# Side-chain swaps in an antibody Fv against a YwqK family antitoxin

The target was the toxin-antitoxin system YwqK family antitoxin from Helicobacter bilis.

Target sequence: MLLKSVLMGFLSFSILHADTLKECKTEADKISGCVVKEYDENGKLMAEIPYLNDLFHGDMKYYTEDKKLLALVKAENGKIISSKCFDDKVLTDKDLTEIRREDINIEQEINYLKEICLSNDSK

Starting Fv, with each chain numbered sequentially: VH: EVQLVESGGGLVQPGGSLRLSCAASGFTISNYSIHWVRQAPGKGLEWVAVVSGYDGSTNYADSVKGRFTISADTSKNTAYLQMNSLRAEDTAVYYCSRLVYKHQYFREYWGQGTLVTVSS VL: DIQMTQSPSSLSASVGDRVTITCRASQDIRKYLAWYQQKPGKAPKLLIYSASFLQSGVPSRFSGSRSGTDFTLTISSLQPEDFATYYCQQLYSGYKPQTFGQGTKVEIK

Computed backbone of the complex, before any changes:
């Protein structure tokens, strides 16, 4: 809770971030704010994808099987505004096009991110 | 808003050919895959083919492989299903669809369908 | 490719009955399964996505569940308007086959 937002906050409250957004359970949650958690077949967290106003909004975090950060993609109002591997390597526009494909699942997306973030070569 | 509109259906003799179109509006197909699904009269839904608007890659059901060709023209925002060597069992309503549920982001769009009748 | 085995192929039930329809995937598809309702002469209508998420506007008597590769659609108290054919569809990959179950025709006695 920040004092500068105590009076009135009709906006998206970009200063007041909820670090512990609830997991998305309903379509209404995606409007008010929630996070989708994606798990692998062994129950390990692979990704956290935040929503606000029915759009991707916030830090999209991707993990390796040992729960270490693989990549961080920041979205605002459904648009990617920054993206990087865990070691601060910036993703290319081609990389962003690949992970933004609506016809791949999270497993395919993670495998692509592993190729670019854990590889010595660029694409 | 997002729409898919099928066209090109009609009556054709066995061994004949037809080309179906799936015109998309409200989105750009280059980031999506477009599917064709068919339903014969009184029968269930059968998945037929897919084309990726991203790279043009394709997949087909065994029942149509070698006879049907799916393609995408991103400049016209349209997918096509070229159907050759048609058989009576290809008689169906053909739907195009775009469906994704990545990260519980779910969007379902189906066209109205176009009837293909293969009859001697 | 992924095959979906749906059962039963048909059933008859009375208003108020609990109805259960099952689909089995030939391999792990995670939660990527949808259930559809189709009435004669209409395109399929989405009921359930991600195995258990109820689509907006669908009555709460519909529910879906998953156990491994087994998926279940349940209608807790069948209503006259639920006379229809139901399909499951696997949606594991958007650029690969998205195969359907064979369908289940539900007839109201």
């Amino acid at each position: 809770m920040l004092l500068k937002s105590v009076l009135m906050g009709f906006l998206s409250f970009s200063i007041l971030h909820a670090d512990t957004l609830k997991e998305c359970k309903t379509e209404a949650d995606k409007i008010s704010g929630c996070v989708v958690k994606e798990y692998d077949e062994n129950g390990k967290l692979m990704a956290e994808i935040p929503y606000l106003n029915d759009l991707f909004h916030g830090d999209m975090k991707y993990y390796t099987e040992d729960k270490k950060l693989l990549a961080l993609v920041k979205a605002e109002n459904g648009k990617i505004i920054s993206s990087k591997c865990f070691d601060d390597k910036v993703l290319t526009d081609k990389d962003l096009t690949e992970i933004r494909r609506e016809d791949i699942n999270i497993e395919q997306e993670i495998n692509y991110l592993k190729e670019i973030c854990l590889s010595n070569d660029s694409k | 808003e997002v729409q898919l509109v099928e066209s090109g259906g009609g009556l054709v003799q066995p061994g004949g050919s037809l080309r179906l179109s799936c015109a998309a509006s409200g989105f750009t197909i280059s980031n999506y895959s477009i599917h064709w699904v068919r339903q014969a009269p009184g029968k269930g839904l059968e998945w037929v083919a897919v084309v990726s608007g991203y790279d043009g890659s394709t997949n087909y059901a065994d029942s149509v492989k070698g006879r049907f060709t799916i393609s995408a023209d991103t400049s016209k925002n349209t997918a096509y299903l070229q159907m050759n060597s048609l058989r009576a069992e290809d008689t169906a309503v053909y739907y195009c669809s775009r469906l994704v549920y990545k990260h519980q982001y779910f969007r379902e769009y189906w066209g109205q369908g176009t009837l293909v009748t293969v009859s001697s | 490719d992924i095959q979906m085995t749906q059962s039963p192929s048909s059933l008859s039930a009375s208003v108020g009955d609990r109805v259960t329809i099952t689909c089995r995937a030939s391999q792990d598809i995670r939660k990527y399964l949808a259930w559809y309702q189709q009435k004669p002469g209409k395109a399929p209508k989405l009921l359930i996505y991600s195995a258990s998420f109820l689509q907006s506007g669908v009555p709460s008597r519909f529910s879906g569940s998953r156990s491994g590769t087994d998926f279940t659609l349940t209608i807790s108290s069948l209503q006259p308007e639920d006379f229809a054919t139901y399909y499951c569809q696997q949606l594991y990959s958007g650029y690969k086959p998205q195969t359907f179950g064979q369908g289940t025709k539900v007839e109201i006695k």

All structures and binding changes described here were computed predictions, not experimental observations.

## Trial 1

Swapping heavy Ser52 to Glu and heavy Tyr54 to His was predicted to impair binding severely. The variant could not be placed reliably, so its contacts were unknown. Tyr54 had rested against target Thr97, Glu98 and Arg101 and hydrogen-bonded to Glu98. A smaller ring may have covered less, and Glu52 may have repelled nearby target Asp103.

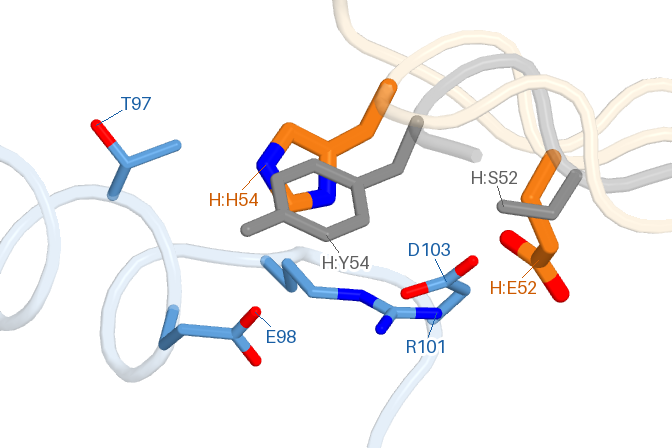
Heavy Ser52 to Glu and Tyr54 to His, overlaid on the earlier pose (old side chains gray, new orange), with target Thr97, Glu98, Arg101 and Asp103 (blue). These views use one predicted model apiece and draw its polar contacts as dashes; some don't hold up in repeat predictions, and the text doesn't count them.

## Trial 2

Heavy Asn31 to Tyr, heavy Tyr101 to Phe and light Gln55 to Arg together outperformed the starting design in silico and became the baseline. Tyr31 kept the backbone hydrogen bond to target Glu102 and added packing against target Arg100. Arg55 formed a salt bridge with target Glu27, whereas Phe101 only grazed the target. Both new contacts plausibly helped, but neither was isolated.

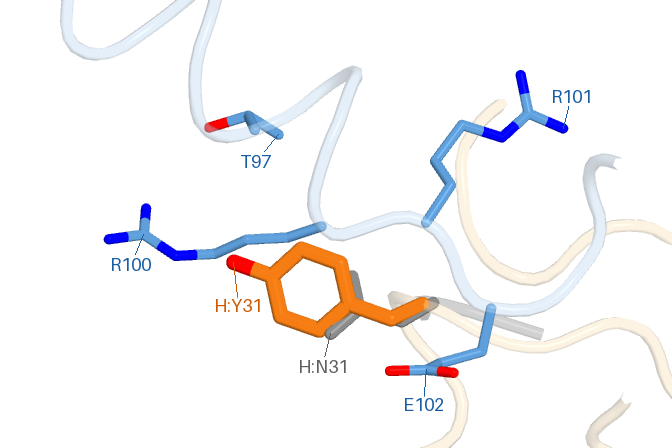
Heavy Asn31 to Tyr, with target Arg100, Arg101 and Glu102.

## Trial 3

The predicted effect of heavy Gln104 to Asn with heavy Tyr105 to Arg was positive, and both were carried forward. The backbone bonds to target Lys30 and Tyr51 persisted, as did packing against target Val36 and Phe56. Position 105 stopped packing against Tyr51, while light Phe53 reached target Cys24. These small differences did not clearly explain the gain.

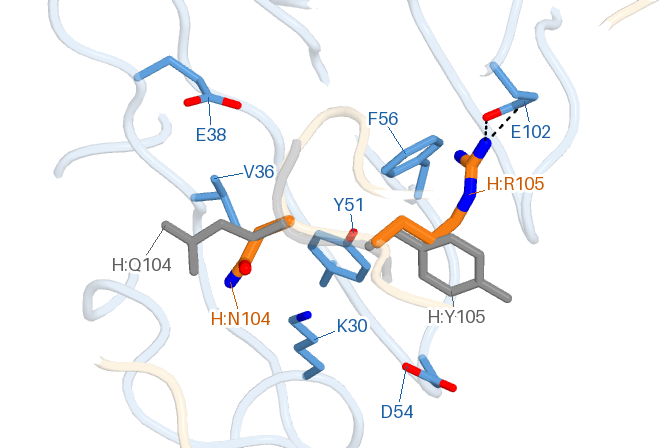
Heavy Gln104 to Asn and Tyr105 to Arg, with target Lys30, Val36, Tyr51 and Phe56.

## Trial 4

Heavy Leu99 to Trp with heavy Arg105 to Phe underperformed the baseline in silico. Trp99, like leucine, only brushed target Glu102. Phe105 left target Tyr51 and Phe56 for the Cys24–Glu27 stretch and Lys30, and heavy His103 and Asn104 lost their original backbone bonds. This suggested an unfavorable shift of the heavy CDR3 loop.

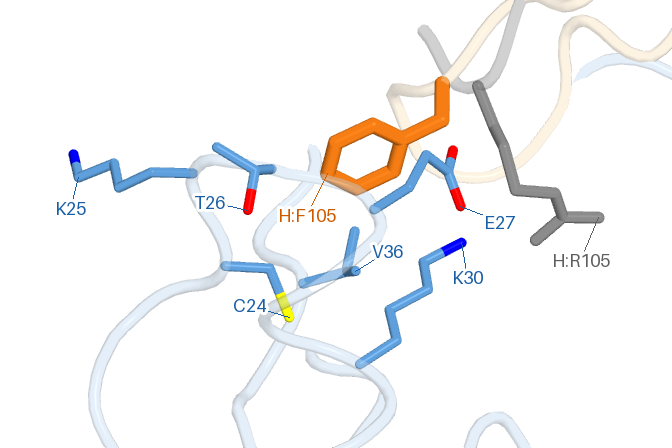
Heavy Arg105 to Phe, with the old binder overlaid on the new pose, near target Cys24–Glu27 and Lys30.

## Trial 5

Heavy Tyr31 to Arg and heavy Tyr54 to Trp left predicted binding about the same and were not kept. Arg31 retained contact with target Arg100 and Glu102. Trp54 reproduced tyrosine's packing and its hydrogen bond to target Glu98, so either large polar aromatic appeared to fit.

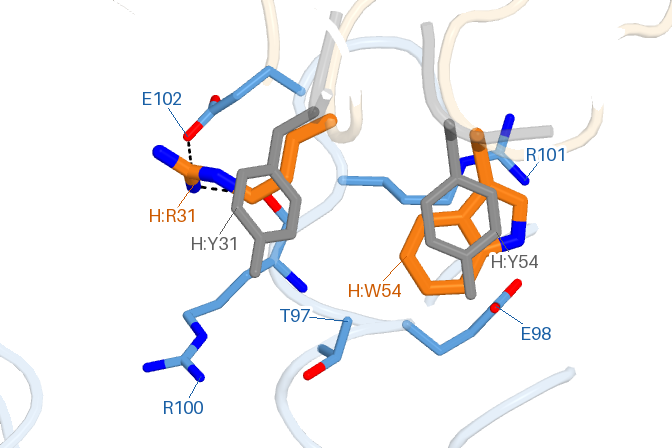
Heavy Tyr31 to Arg and Tyr54 to Trp, with target Glu98, Arg100 and Glu102.

## Trial 6

Combining heavy Tyr31 to Phe, heavy Arg105 to Glu and light Tyr49 to Leu was predicted to impair binding. Phe31 kept most contacts. Glu105 traded target Tyr51 and Phe56 for a salt bridge with Lys30, but lay near the like-charged target Glu27. Leu49, lacking a hydroxyl, lost hydrogen bonds to both Glu27 and Lys30. Either disruption could have contributed.

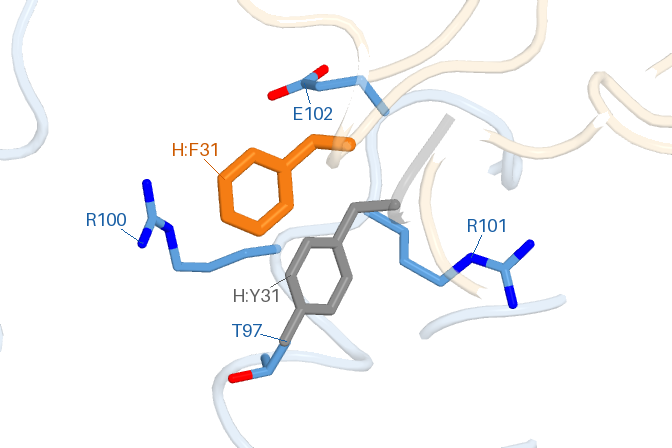
Heavy Tyr31 to Phe, with target Arg100, Arg101 and Glu102.

## Trial 7

Heavy Arg105 to Met with light Tyr32 to Arg roughly matched the baseline in silico and was not adopted. Met105 kept the backbone bond to target Tyr51 and lay against Tyr51, Leu55 and Phe56, suggesting that charge was dispensable there. Arg32 exchanged packing against target Asn105 for a salt bridge with Glu107, while light Lys31 lost its bridge to target Glu38.

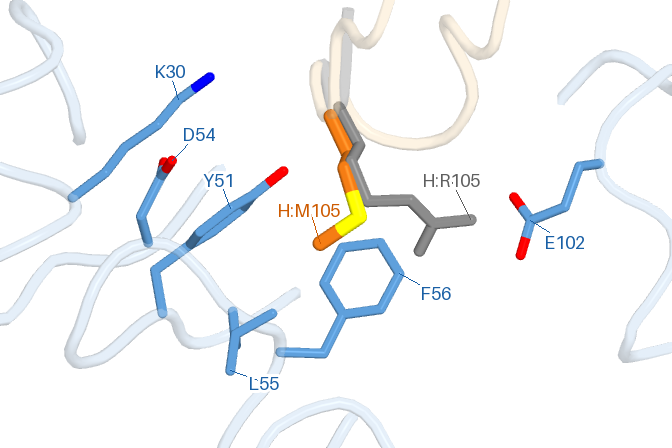
Heavy Arg105 to Met, with target Tyr51, Leu55 and Phe56.

## Trial 8

For heavy Lys102 to Arg with heavy His103 to Phe, the predicted effect was negative. Arg102 preserved lysine's bonds to the backbone of target Ile99 and Arg101 and its salt bridge with Glu109. Phe103 still met target Ile49 and Phe56 but could not make histidine's hydrogen bonds to Glu38, Tyr62 and Glu109. That loss seemed the likelier cause.

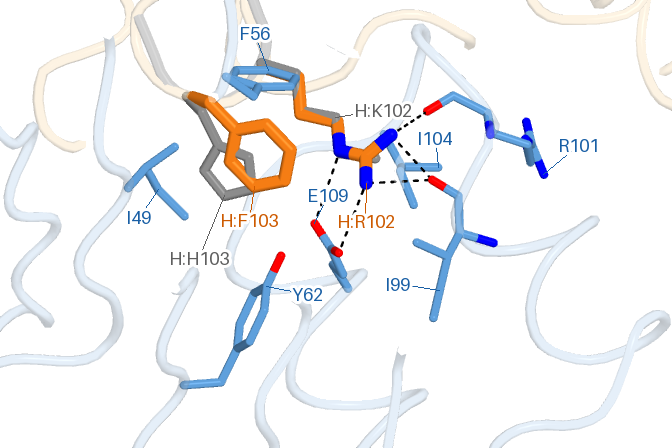
Heavy Lys102 to Arg and His103 to Phe, with target Ile49, Phe56, Tyr62 and Glu109.

## Trial 9

A variant carrying heavy Arg107 to Tyr and light Gly94 to Leu underperformed in silico. Neutral Tyr107 lost the salt bridge to target Asp54. Leu94 pressed against target Asp103 in place of glycine's backbone hydrogen bond, and heavy Ser33 also lost Asp103, possibly through crowding.

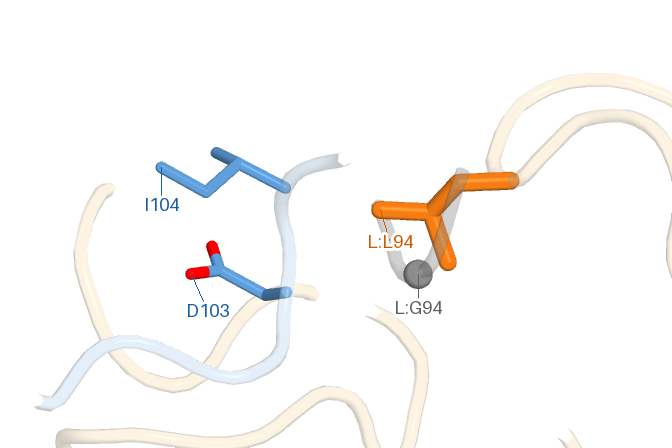
Light Gly94 to Leu, with target Asp103 and Ile104.

## Trial 10

Heavy Tyr31 to Gly, heavy Ser33 to Thr and light Tyr49 to Arg had a strongly negative predicted effect. The original residues had hydrogen-bonded to target Glu102, Asp103 and Glu27, respectively. No dependable structure emerged, so the cause remained unresolved.

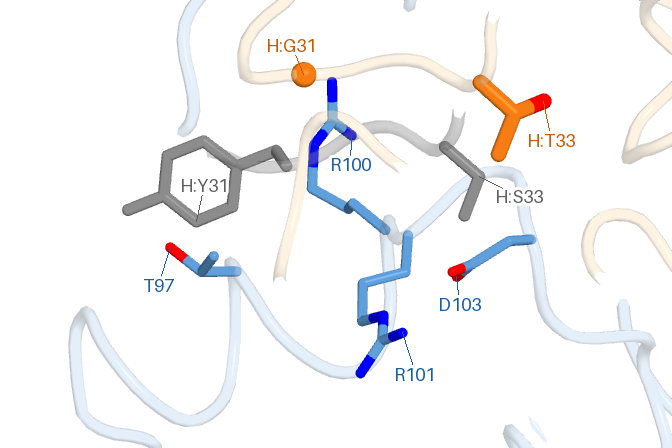
Heavy Tyr31 to Gly and Ser33 to Thr, with target Arg100, Arg101 and Asp103.

## Trial 11

Light Tyr32 to Val with light Arg55 to Gln underperformed by a wide margin in silico. The shorter Val32 no longer reached target Asn105, and uncharged Gln55 gave up the bridge to target Glu27. Heavy Ser33 and His103 each lost a hydrogen bond too, suggesting that the disturbance spread across both chains.

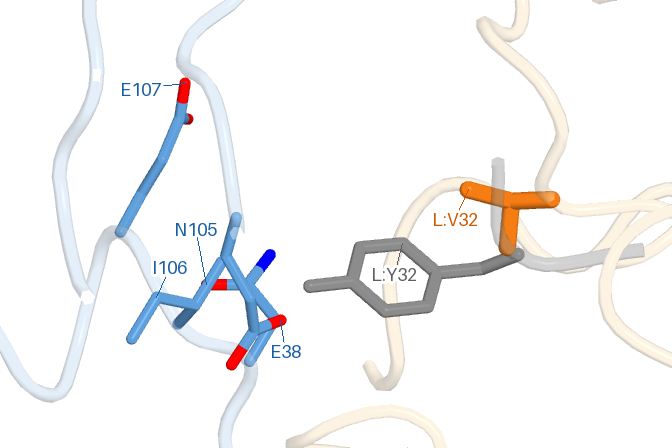
Light Tyr32 to Val, with target Asn105 and Glu107.

## Trial 12

Heavy Tyr31 to Lys alone was predicted to be about neutral, and the baseline stood. Packing against target Arg100 and Arg101 disappeared, but the backbone bond to Glu102 survived. The ring therefore appeared nonessential in this background.

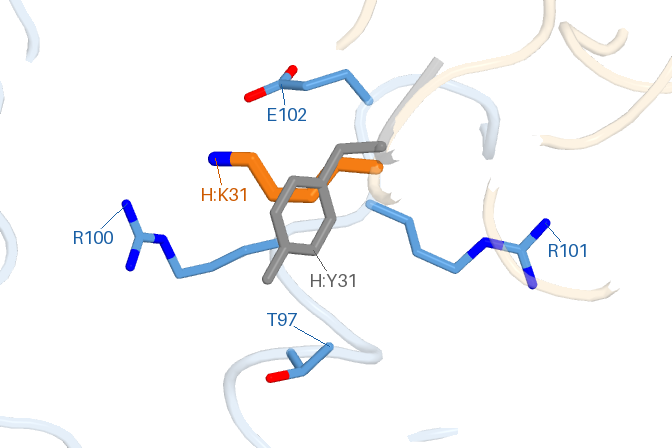
Heavy Tyr31 to Lys, with target Arg100, Arg101 and Glu102.

## Trial 13

The single swap of heavy Arg105 to Ser was predicted to impair binding. Serine lost the backbone bond to target Tyr51 and the contact with Phe56, only skimming Glu27 and Lys30. It was probably too short to hold the loop against the aromatic patch.

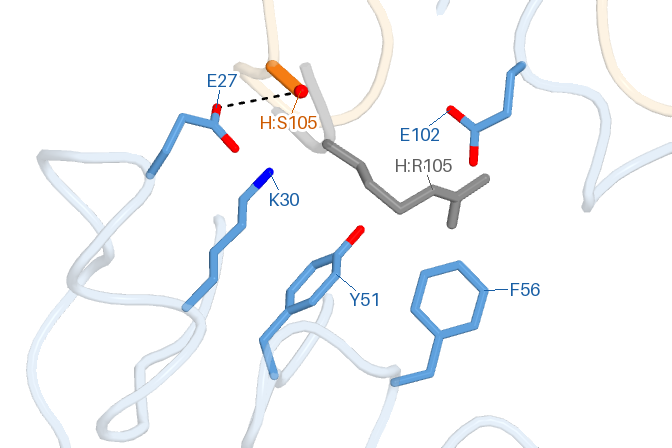
Heavy Arg105 to Ser, with target Glu27, Lys30, Tyr51 and Phe56.

## Trial 14

Light Phe53 to Trp was predicted to improve binding and entered the baseline. Both rings lay against target Cys24, Lys25, Thr26 and Lys30, although tryptophan no longer met Glu27. Since it gained no new partner, the larger ring may simply have covered this patch more fully.

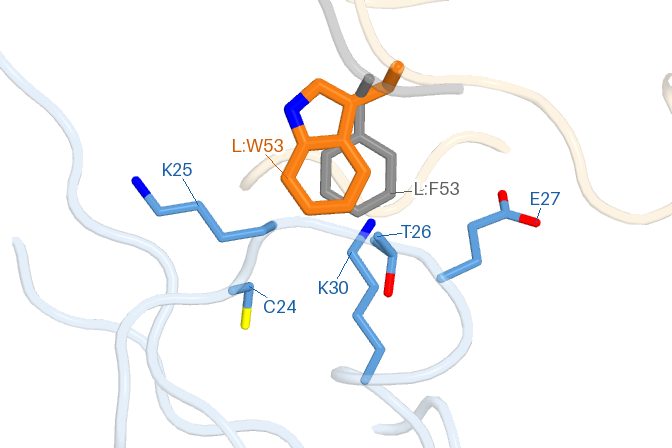
Light Phe53 to Trp, with target Cys24–Glu27 and Lys30.

## Trial 15

Heavy Leu99 to Arg, heavy Val100 to Arg and light Tyr92 to Asn underperformed the new baseline in silico. Heavy Arg100 gained a salt bridge with target Glu102, which Arg99 scarcely reached. However, Asn92 lost the backbone bond to target Asn105, and heavy Ser33 lost its bond to target Asp103. The added charge pair apparently did not compensate.

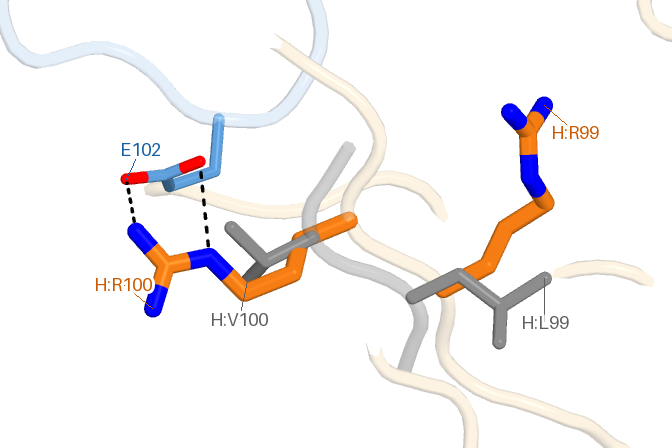
Heavy Leu99 to Arg and Val100 to Arg, with target Glu102.

## Trial 16

Changing heavy Ser52 to Tyr had a negative predicted effect. The ring settled against target Asp103, which serine had only grazed, but hydrogen bonds from heavy Ser33 to Asp103 and heavy Tyr31 to target Glu102 disappeared. The extra bulk probably displaced this target loop.

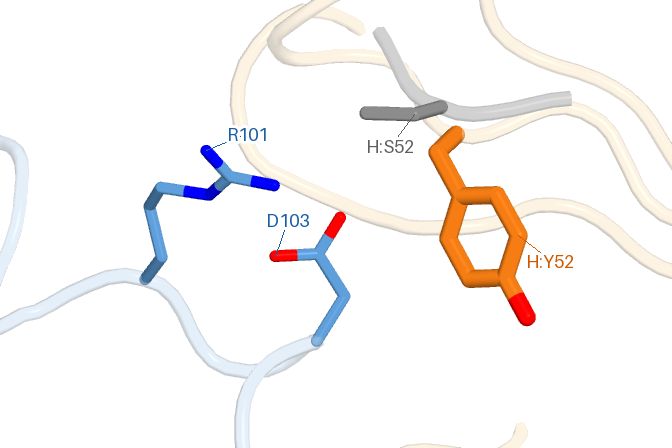
Heavy Ser52 to Tyr, with target Arg101 and Asp103.

## Final design

The best design came from trial 14 and far outperformed the start in silico. It carried heavy Asn31 to Tyr, Tyr101 to Phe, Gln104 to Asn and Tyr105 to Arg, plus light Phe53 to Trp and Gln55 to Arg.

Final sequence: VH: EVQLVESGGGLVQPGGSLRLSCAASGFTISYYSIHWVRQAPGKGLEWVAVVSGYDGSTNYADSVKGRFTISADTSKNTAYLQMNSLRAEDTAVYYCSRLVFKHNRFREYWGQGTLVTVSS VL: DIQMTQSPSSLSASVGDRVTITCRASQDIRKYLAWYQQKPGKAPKLLIYSASWLRSGVPSRFSGSRSGTDFTLTISSLQPEDFATYYCQQLYSGYKPQTFGQGTKVEIK

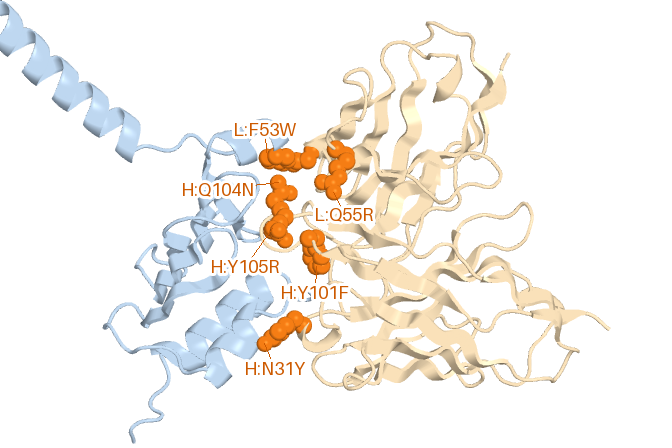
The final complex, with the target pale blue, the binder pale orange and side chains differing from the start as orange spheres.

## What the target wants from a binder

The predictions favored a heavy CDR3 combining a positive residue at 102 near target Glu109, a hydrogen-bonding histidine at 103 and arginine at 107 facing target Asp54. Heavy 105 suited a long, flexible side chain, Arg or Met, against target Tyr51 and Phe56. Variants with Ser, Glu or Phe there left that patch, though only serine was tested alone.

On the light chain, the favored arrangement placed Trp53, Tyr49 and a positive Arg55 around target Cys24–Lys30, with Tyr32 and Tyr92 at target Asn105. Heavy 54 accepted Tyr or Trp, and heavy 31 tolerated Tyr, Arg or Lys with its backbone bond intact.

Around target Asp103, the predictions favored small residues: heavy Ser33, heavy Ser52 and light Gly94. They argued against adding bulk there, and against trading established hydrogen bonds for extra packing or a new salt bridge.